Target, bacterial small ribosomal subunit protein bS6: MNKYELTVILEGKATAAKKKSVLETLEKSIKLLEGKIEKTEDWGVKELFHEIRKVKEGLYLHMPFELLAKSIKPLEIKLKAEENILRYLIVRTEAQK

Starting design, an 81-residue minibinder: GRRTAAEIIRAVNEEHPGRIIRRETNKPPEEAGRPMTREDLRDAALNFLPIVRENRAAGRRPELAAQIEELLVSILRLLDQ

Computed backbone of the complex, before any changes:
Amino acid sequence: MNKYELTVILEGKATAAKKKSVLETLEKSIKLLEGKIEKTEDWGVKELFHEIRKVKEGLYLHMPFELLAKSIKPLEIKLKAEENILRYLIVRTEAQK
Amino acid sequence: GRRTAAEIIRAVNEEHPGRIIRRETNKPPEEAGRPMTREDLRDAALNFLPIVRENRAAGRRPELAAQIEELLVSILRLLDQ
Repeated sequence: MNKYELTVILEGKATAAKKKSVLETLEKSIKLLEGKIEKTEDWGVKELFHEIRKVKEGLYLHMPFELLAKSIKPLEIKLKAEENILRYLIVRTEAQK
Repeated sequence: GRRTAAEIIRAVNEEHPGRIIRRETNKPPEEAGRPMTREDLRDAALNFLPIVRENRAAGRRPELAAQIEELLVSILRLLDQ
């Protein structure tokens, strides 16, 4: 199991229902891949440097998670299929020294 | 240099052993097969960097934000070469 951080961008005007739906889909996907999701954080709305699909502000959600390295590709397939996610970033977290 | 976006991501991963930088956009279908350009990589990094810095400075998750910031800054540095 490796530790990762997922940051996703939704449209800035995303409703609470849309945010909840995206989070539930991501949590379900990670659990189905036998991973472990940690507490998510809402990093808030910020103006995008470059607008995406005519959206000028993004809602940023940050989710630390654990997953087998081989399962990252299947997770990315689910992320790419989620139309409510404008951008995502997955970074492998450095282990404790 | 004349590094491609893919080569820049590889170089950042080599400078930060054991880290994987994976990023993607939900592109319109007509763009799905297009290789990522250096400008695409710059735009993506700049869309994440301000919020990462804000969350680092605010102290909410500084250790996690710092790791992301380090990688984003490395990408932008290599793009300037």

The site spanned the target's β-sheet and neighbouring loops. The binder's first strand ran along target Arg87 to Arg92, its second helix lay against target Trp43, Tyr60 and the Leu48 to His50 loop, and its third helix reached target Glu5, Val91 and Thr93. All structures and binding effects here were computed, not measured. Each mutant was made from the template, the best design at that point.

The first mutant combined I51S and V52A in the second helix. Binder Ile51 had rested against target Trp43, Lys46 and Tyr60, while Val52 only grazed that tryptophan. This variant was predicted to bind far more weakly than the template. No reliable pose emerged. Serine may have been too small and polar for the aromatic patch, though neither edit was tested alone.

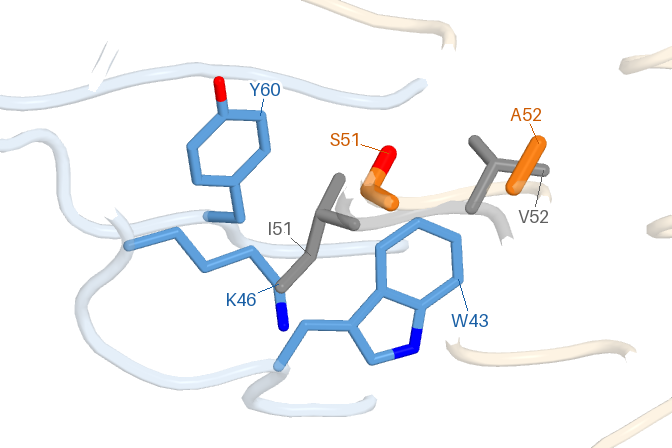
I51S and V52A by target Trp43, Lys46 and Tyr60, with old side chains gray, new ones orange and target residues blue. Throughout, dashed lines are the polar contacts of just the one model drawn; the description keeps to bonds found in a majority of the models.

N55Y replaced a second-helix asparagine that leaned on target Trp43. With this edit, modelled engagement was about the same. The tyrosine kept that contact and hydrogen-bonded to target Glu41, apparently for little net benefit.

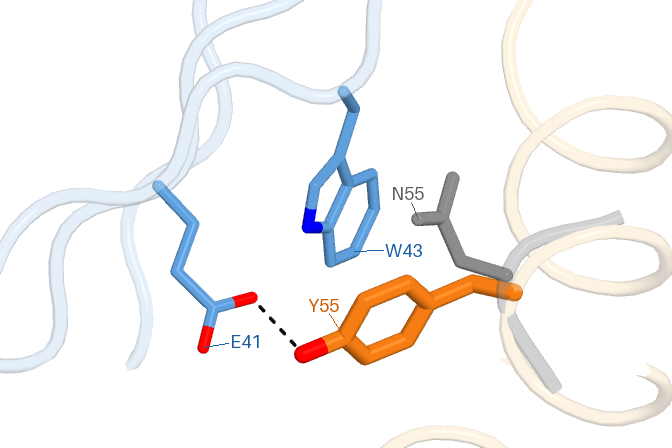
N55Y by target Glu41 and Trp43.

I20E and I51V came together. Binder Ile20, in the first strand, had brushed target Tyr4 and Ile90 to Arg92, and binder Ile51 lay on the Trp43 patch. The pair left the binder stronger in prediction and became the template. The glutamate made a backbone hydrogen bond with target Arg92, whose charge it complemented, and the valine kept all three packing partners. Either edit could have been responsible.

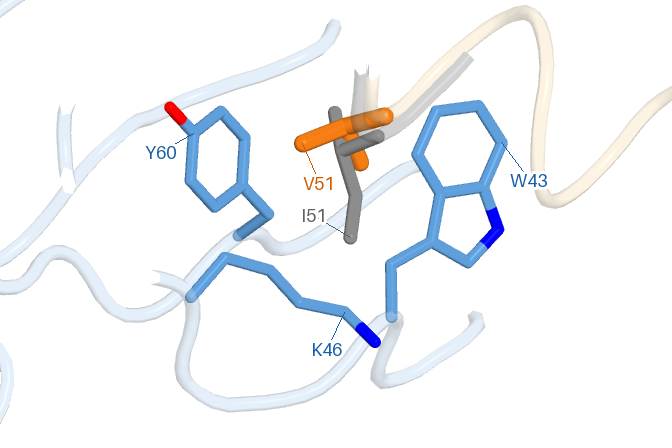
I51V by target Trp43, Lys46 and Tyr60.

R22A removed a first-strand arginine that touched target Ile72 and formed a salt bridge with Glu76. Predicted binding was essentially unchanged. The alanine retained the backbone hydrogen bond to target Ile90 and nestled against it, suggesting that strand pairing mattered more than the salt bridge.

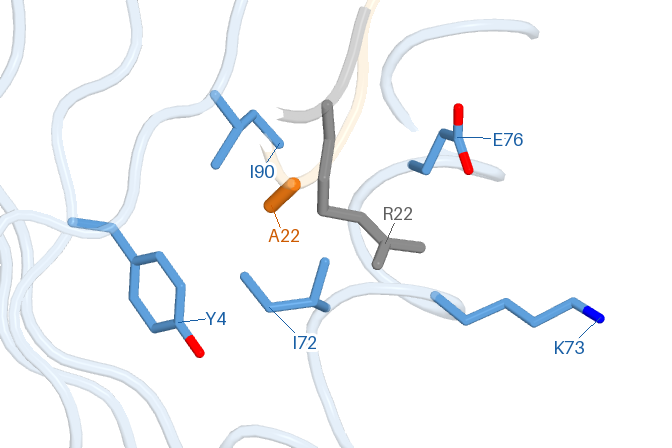
R22A by target Ile72, Glu76 and Ile90.

N47W and N55F put two aromatics on the second helix. Binder Asn47 had touched target Leu48 and hydrogen-bonded to the backbone of Phe49 and His50, while binder Asn55 met target Trp43. Computed affinity fell far below the template's, and the binder could not be placed with confidence. Tryptophan plausibly crowded the target loop, although the phenylalanine may have contributed.

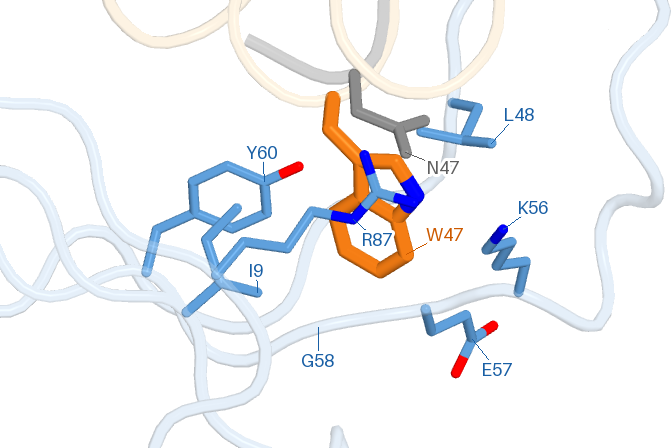
N47W by target Ile9, Leu48, Tyr60 and Arg87.

L46M changed a second-helix leucine lying against target Phe49. The variant was predicted to bind much like the template. Methionine met the same ring, so either nonpolar side chain seemed adequate.

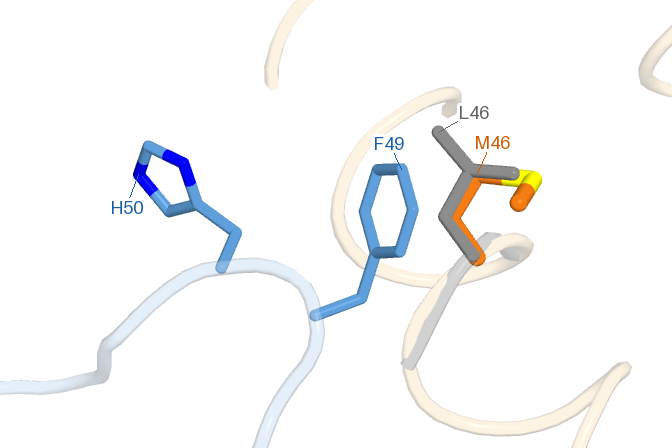
L46M by target Phe49 and His50.

G18W replaced a loop glycine that lightly touched target Arg92 to Glu94. With this edit, engagement was expected to be severely impaired. The tryptophan reached target Val91, Thr93 and Glu94, but binder Ile21, Arg61 and Gln67 lost contacts. Its bulk, or the loss of glycine's flexibility, may have shifted the binder.

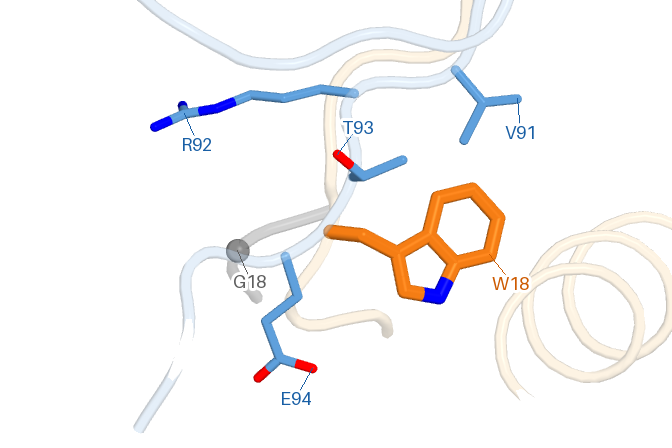
G18W by target Val91 to Glu94, with the old binder overlaid on the new pose.

N26E and R61H altered two loops. Binder Asn26 had hydrogen-bonded to the target backbone at Glu82, Ile85 and Leu86, and binder Arg61 had paired with target Glu38 and touched Pro64. The edits left an about equally good binder in prediction. The glutamate had no lasting contact and the histidine only skimmed target Glu41, so the old interactions appeared dispensable.

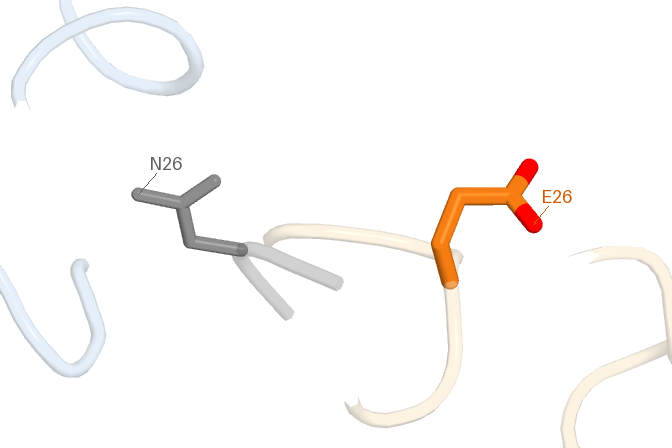
N26E, with the old binder overlaid on the new pose and no target residue near enough to draw.

R60K exchanged a loop arginine at the fringe of target Glu41. Computed binding stayed level with the template. The lysine found no steady partner, consistent with a peripheral position. Binder Asn26 lost its hydrogen bonds to the target without evident cost.

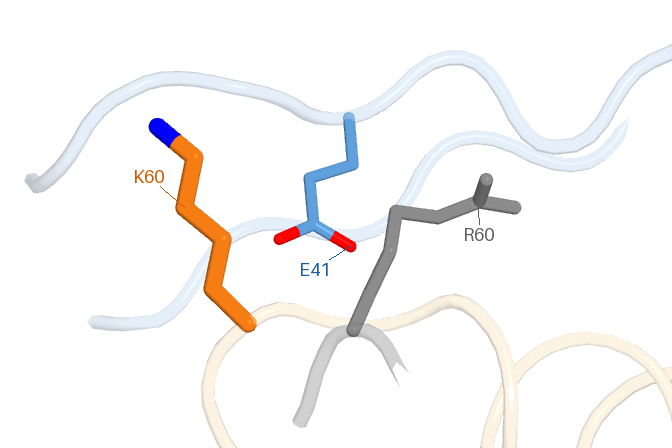
R60K by target Glu41.

I21Y was paired with R61E. Binder Ile21, in the first strand, had covered target Leu89 and Val91, and binder Arg61 had met target Glu38 and Pro64. Predicted affinity was retained. The tyrosine held on to target Leu89, while the glutamate sat near the like-charged target Glu41, a repulsion that solvent perhaps softened.

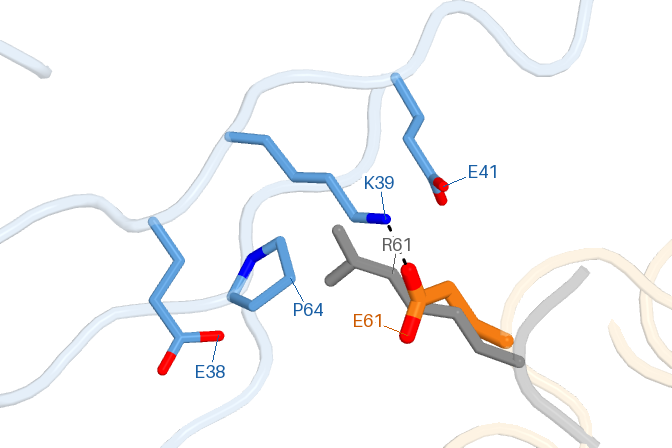
R61E by target Glu38, Lys39, Glu41 and Pro64.

N47H and V51I enlarged two second-helix residues, the asparagine bonded to the target's Phe49 loop and the valine on its Trp43 patch. This variant was predicted to bind more weakly than the template. Histidine touched more of the loop but lost the hydrogen bond to target Phe49, and isoleucine kept valine's partners. Extra bulk at either position may have spoiled the fit.

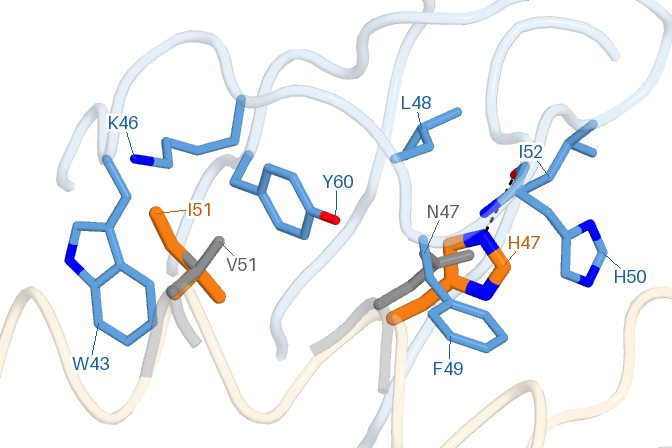
N47H and V51I by target Trp43, Leu48, Phe49, His50 and Tyr60.

L64A shortened a third-helix leucine that lay against target Glu5 and Thr93. With this edit, modelled engagement was greatly enhanced, and the mutant became the template. Alanine kept only the Glu5 contact, so added contacts did not explain the gain. Removing a large nonpolar group from beside a charge may have let the helix settle better.

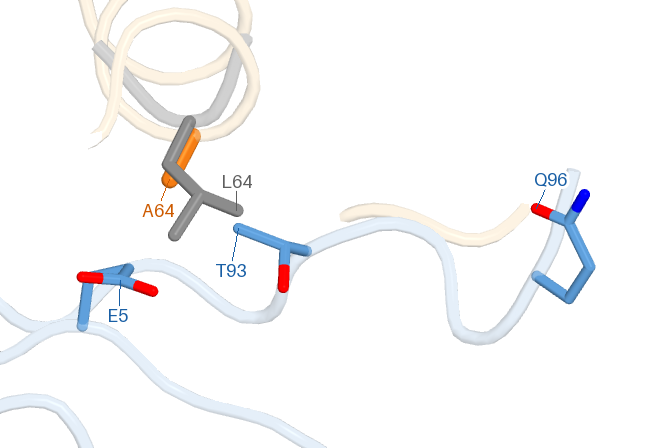
L64A by target Glu5, Thr93 and Gln96.

N47D put a charge where the binder's asparagine bonded to the backbone of target Phe49 and His50. It left predicted binding about as good as before. The similarly sized aspartate kept the first bond, lost the second and formed a salt bridge with target Arg87, possibly an even trade.

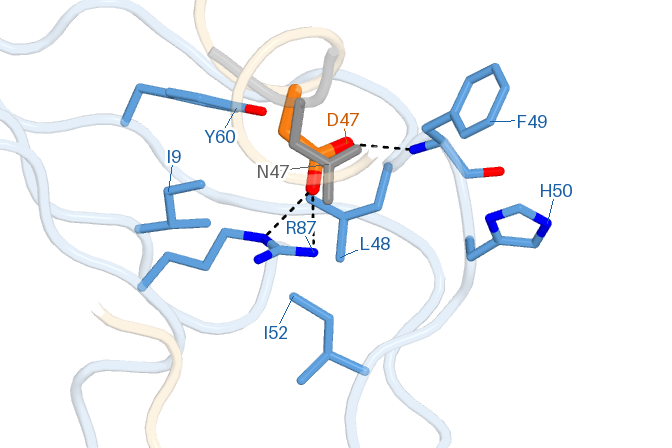
N47D by target Leu48, Phe49, His50 and Arg87.

V51W replaced the binder valine seated on target Trp43, Lys46 and Tyr60. Computed binding weakened relative to the template. Tryptophan touched the same residues, but binder Leu72 lost contact with target Leu89, hinting that the large ring propped the helices away from the sheet.

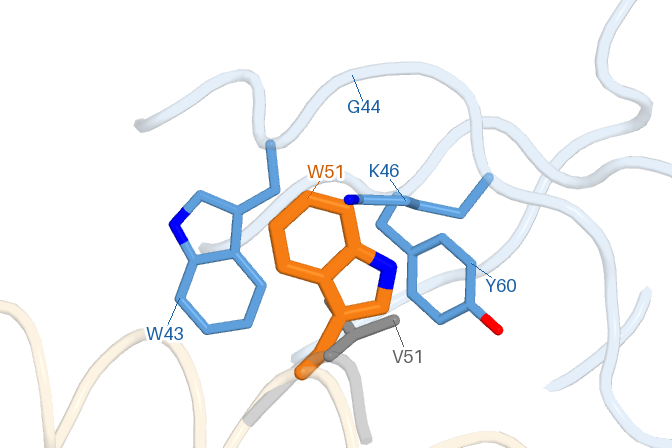
V51W by target Trp43, Lys46 and Tyr60.

E20Q was combined with N55F. In this template binder Glu20 formed a salt bridge with target Arg92, and binder Asn55 touched target Trp43. Predicted affinity diminished. Glutamine kept the backbone bond but not the salt bridge, and phenylalanine stayed on the tryptophan. Since tyrosine had been tolerated at binder position 55, the lost charge seemed the likelier cause, though it was not isolated.

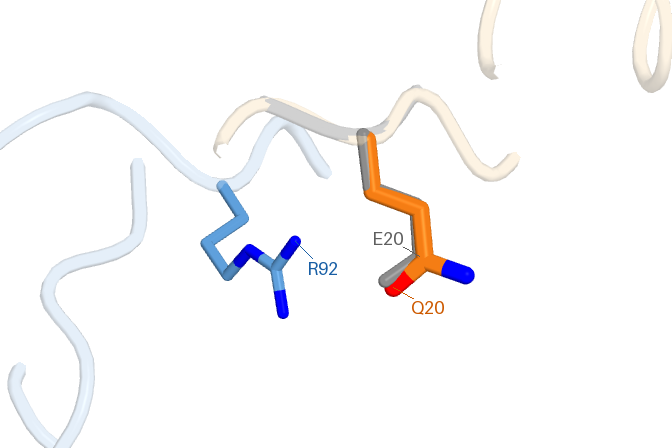
E20Q by target Arg92.

A64N changed the third-helix alanine next to target Glu5. The variant was a weaker predicted binder than the template, even though asparagine added a hydrogen bond to that glutamate. Leucine had also fared worse than alanine, so size probably counted for more than polarity.

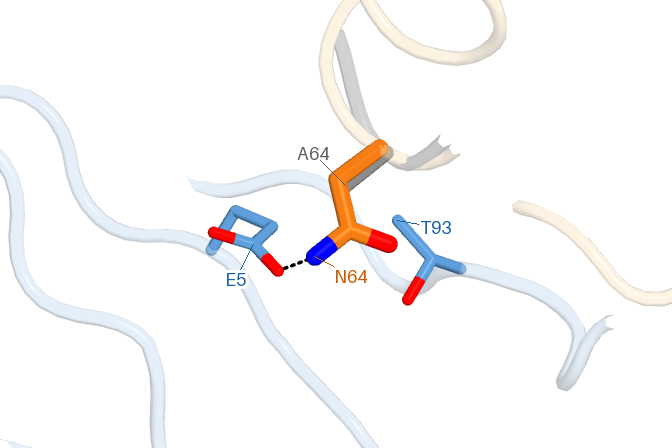
A64N by target Glu5 and Thr93.

I21L came with Q67H. Binder Ile21 had contacted target Leu89 and Val91, while binder Gln67, in the third helix, touched target Thr93 and bonded to the Glu94 backbone. With these edits, engagement was expected to be impaired. Leucine lost the Val91 contact and histidine lost the hydrogen bond. Binder Arg19 and Arg61 also shed contacts, and either edit could have loosened this end of the interface.

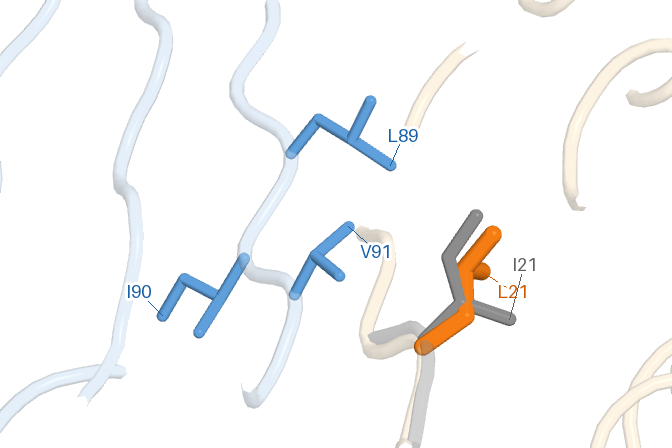
I21L by target Leu89, Ile90 and Val91.

R23I replaced a first-strand arginine that sat close to target Arg87. It left the binder stronger in prediction and was carried forward. Isoleucine settled against target Leu89, and binder Ala44 gained contact with target Arg87. Exchanging charge repulsion for nonpolar packing was the likely reason.

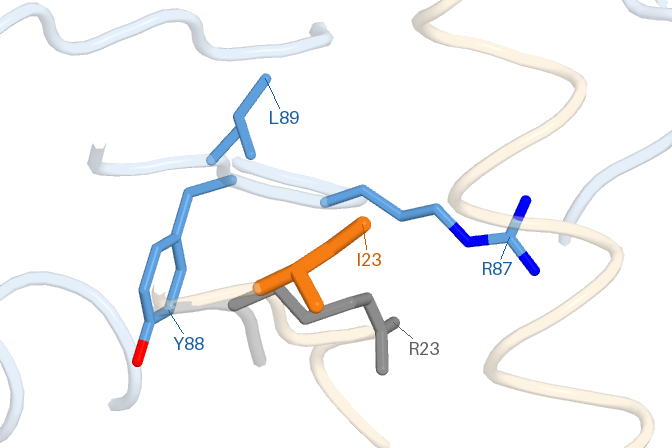
R23I by target Arg87, Tyr88 and Leu89.

The best design carried I20E, R23I, I51V and L64A. Its interface was modelled with confidence, and it was predicted to bind far better than the start.

Final sequence: GRRTAAEIIRAVNEEHPGREIRIETNKPPEEAGRPMTREDLRDAALNFLPVVRENRAAGRRPEAAAQIEELLVSILRLLDQ

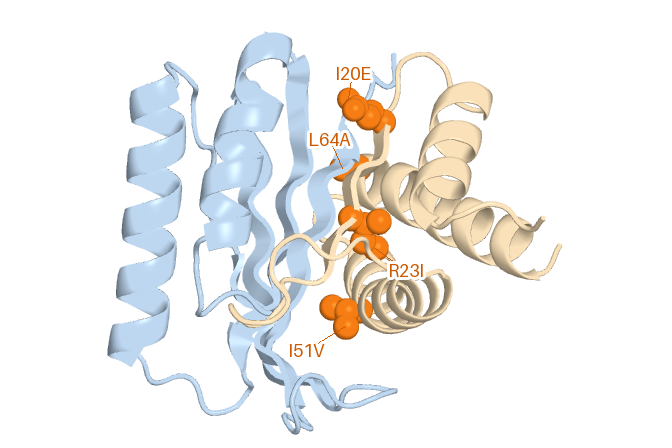
The final complex, with the target pale blue, the binder pale orange and side chains that differ from the start as orange spheres.

Overall, the predictions favored a binder strand paired through its backbone with target Tyr88, Ile90 and Arg92. On that strand they preferred a nonpolar residue at position 23 against target Leu89, and probably an acidic one at 20 facing target Arg92. On the binder's helices they favored alanine at 64, asparagine or aspartate at 47, and a compact nonpolar residue such as valine at 51. Binder Phe48 lay broadly across the target's sheet but was never varied, while positions 22, 26, 46, 60 and 61 tolerated the changes tried. The predictions argued against a positive charge at binder position 23, larger side chains at 64, tryptophan at 18 or 51 and, less certainly, bulky rings at 47.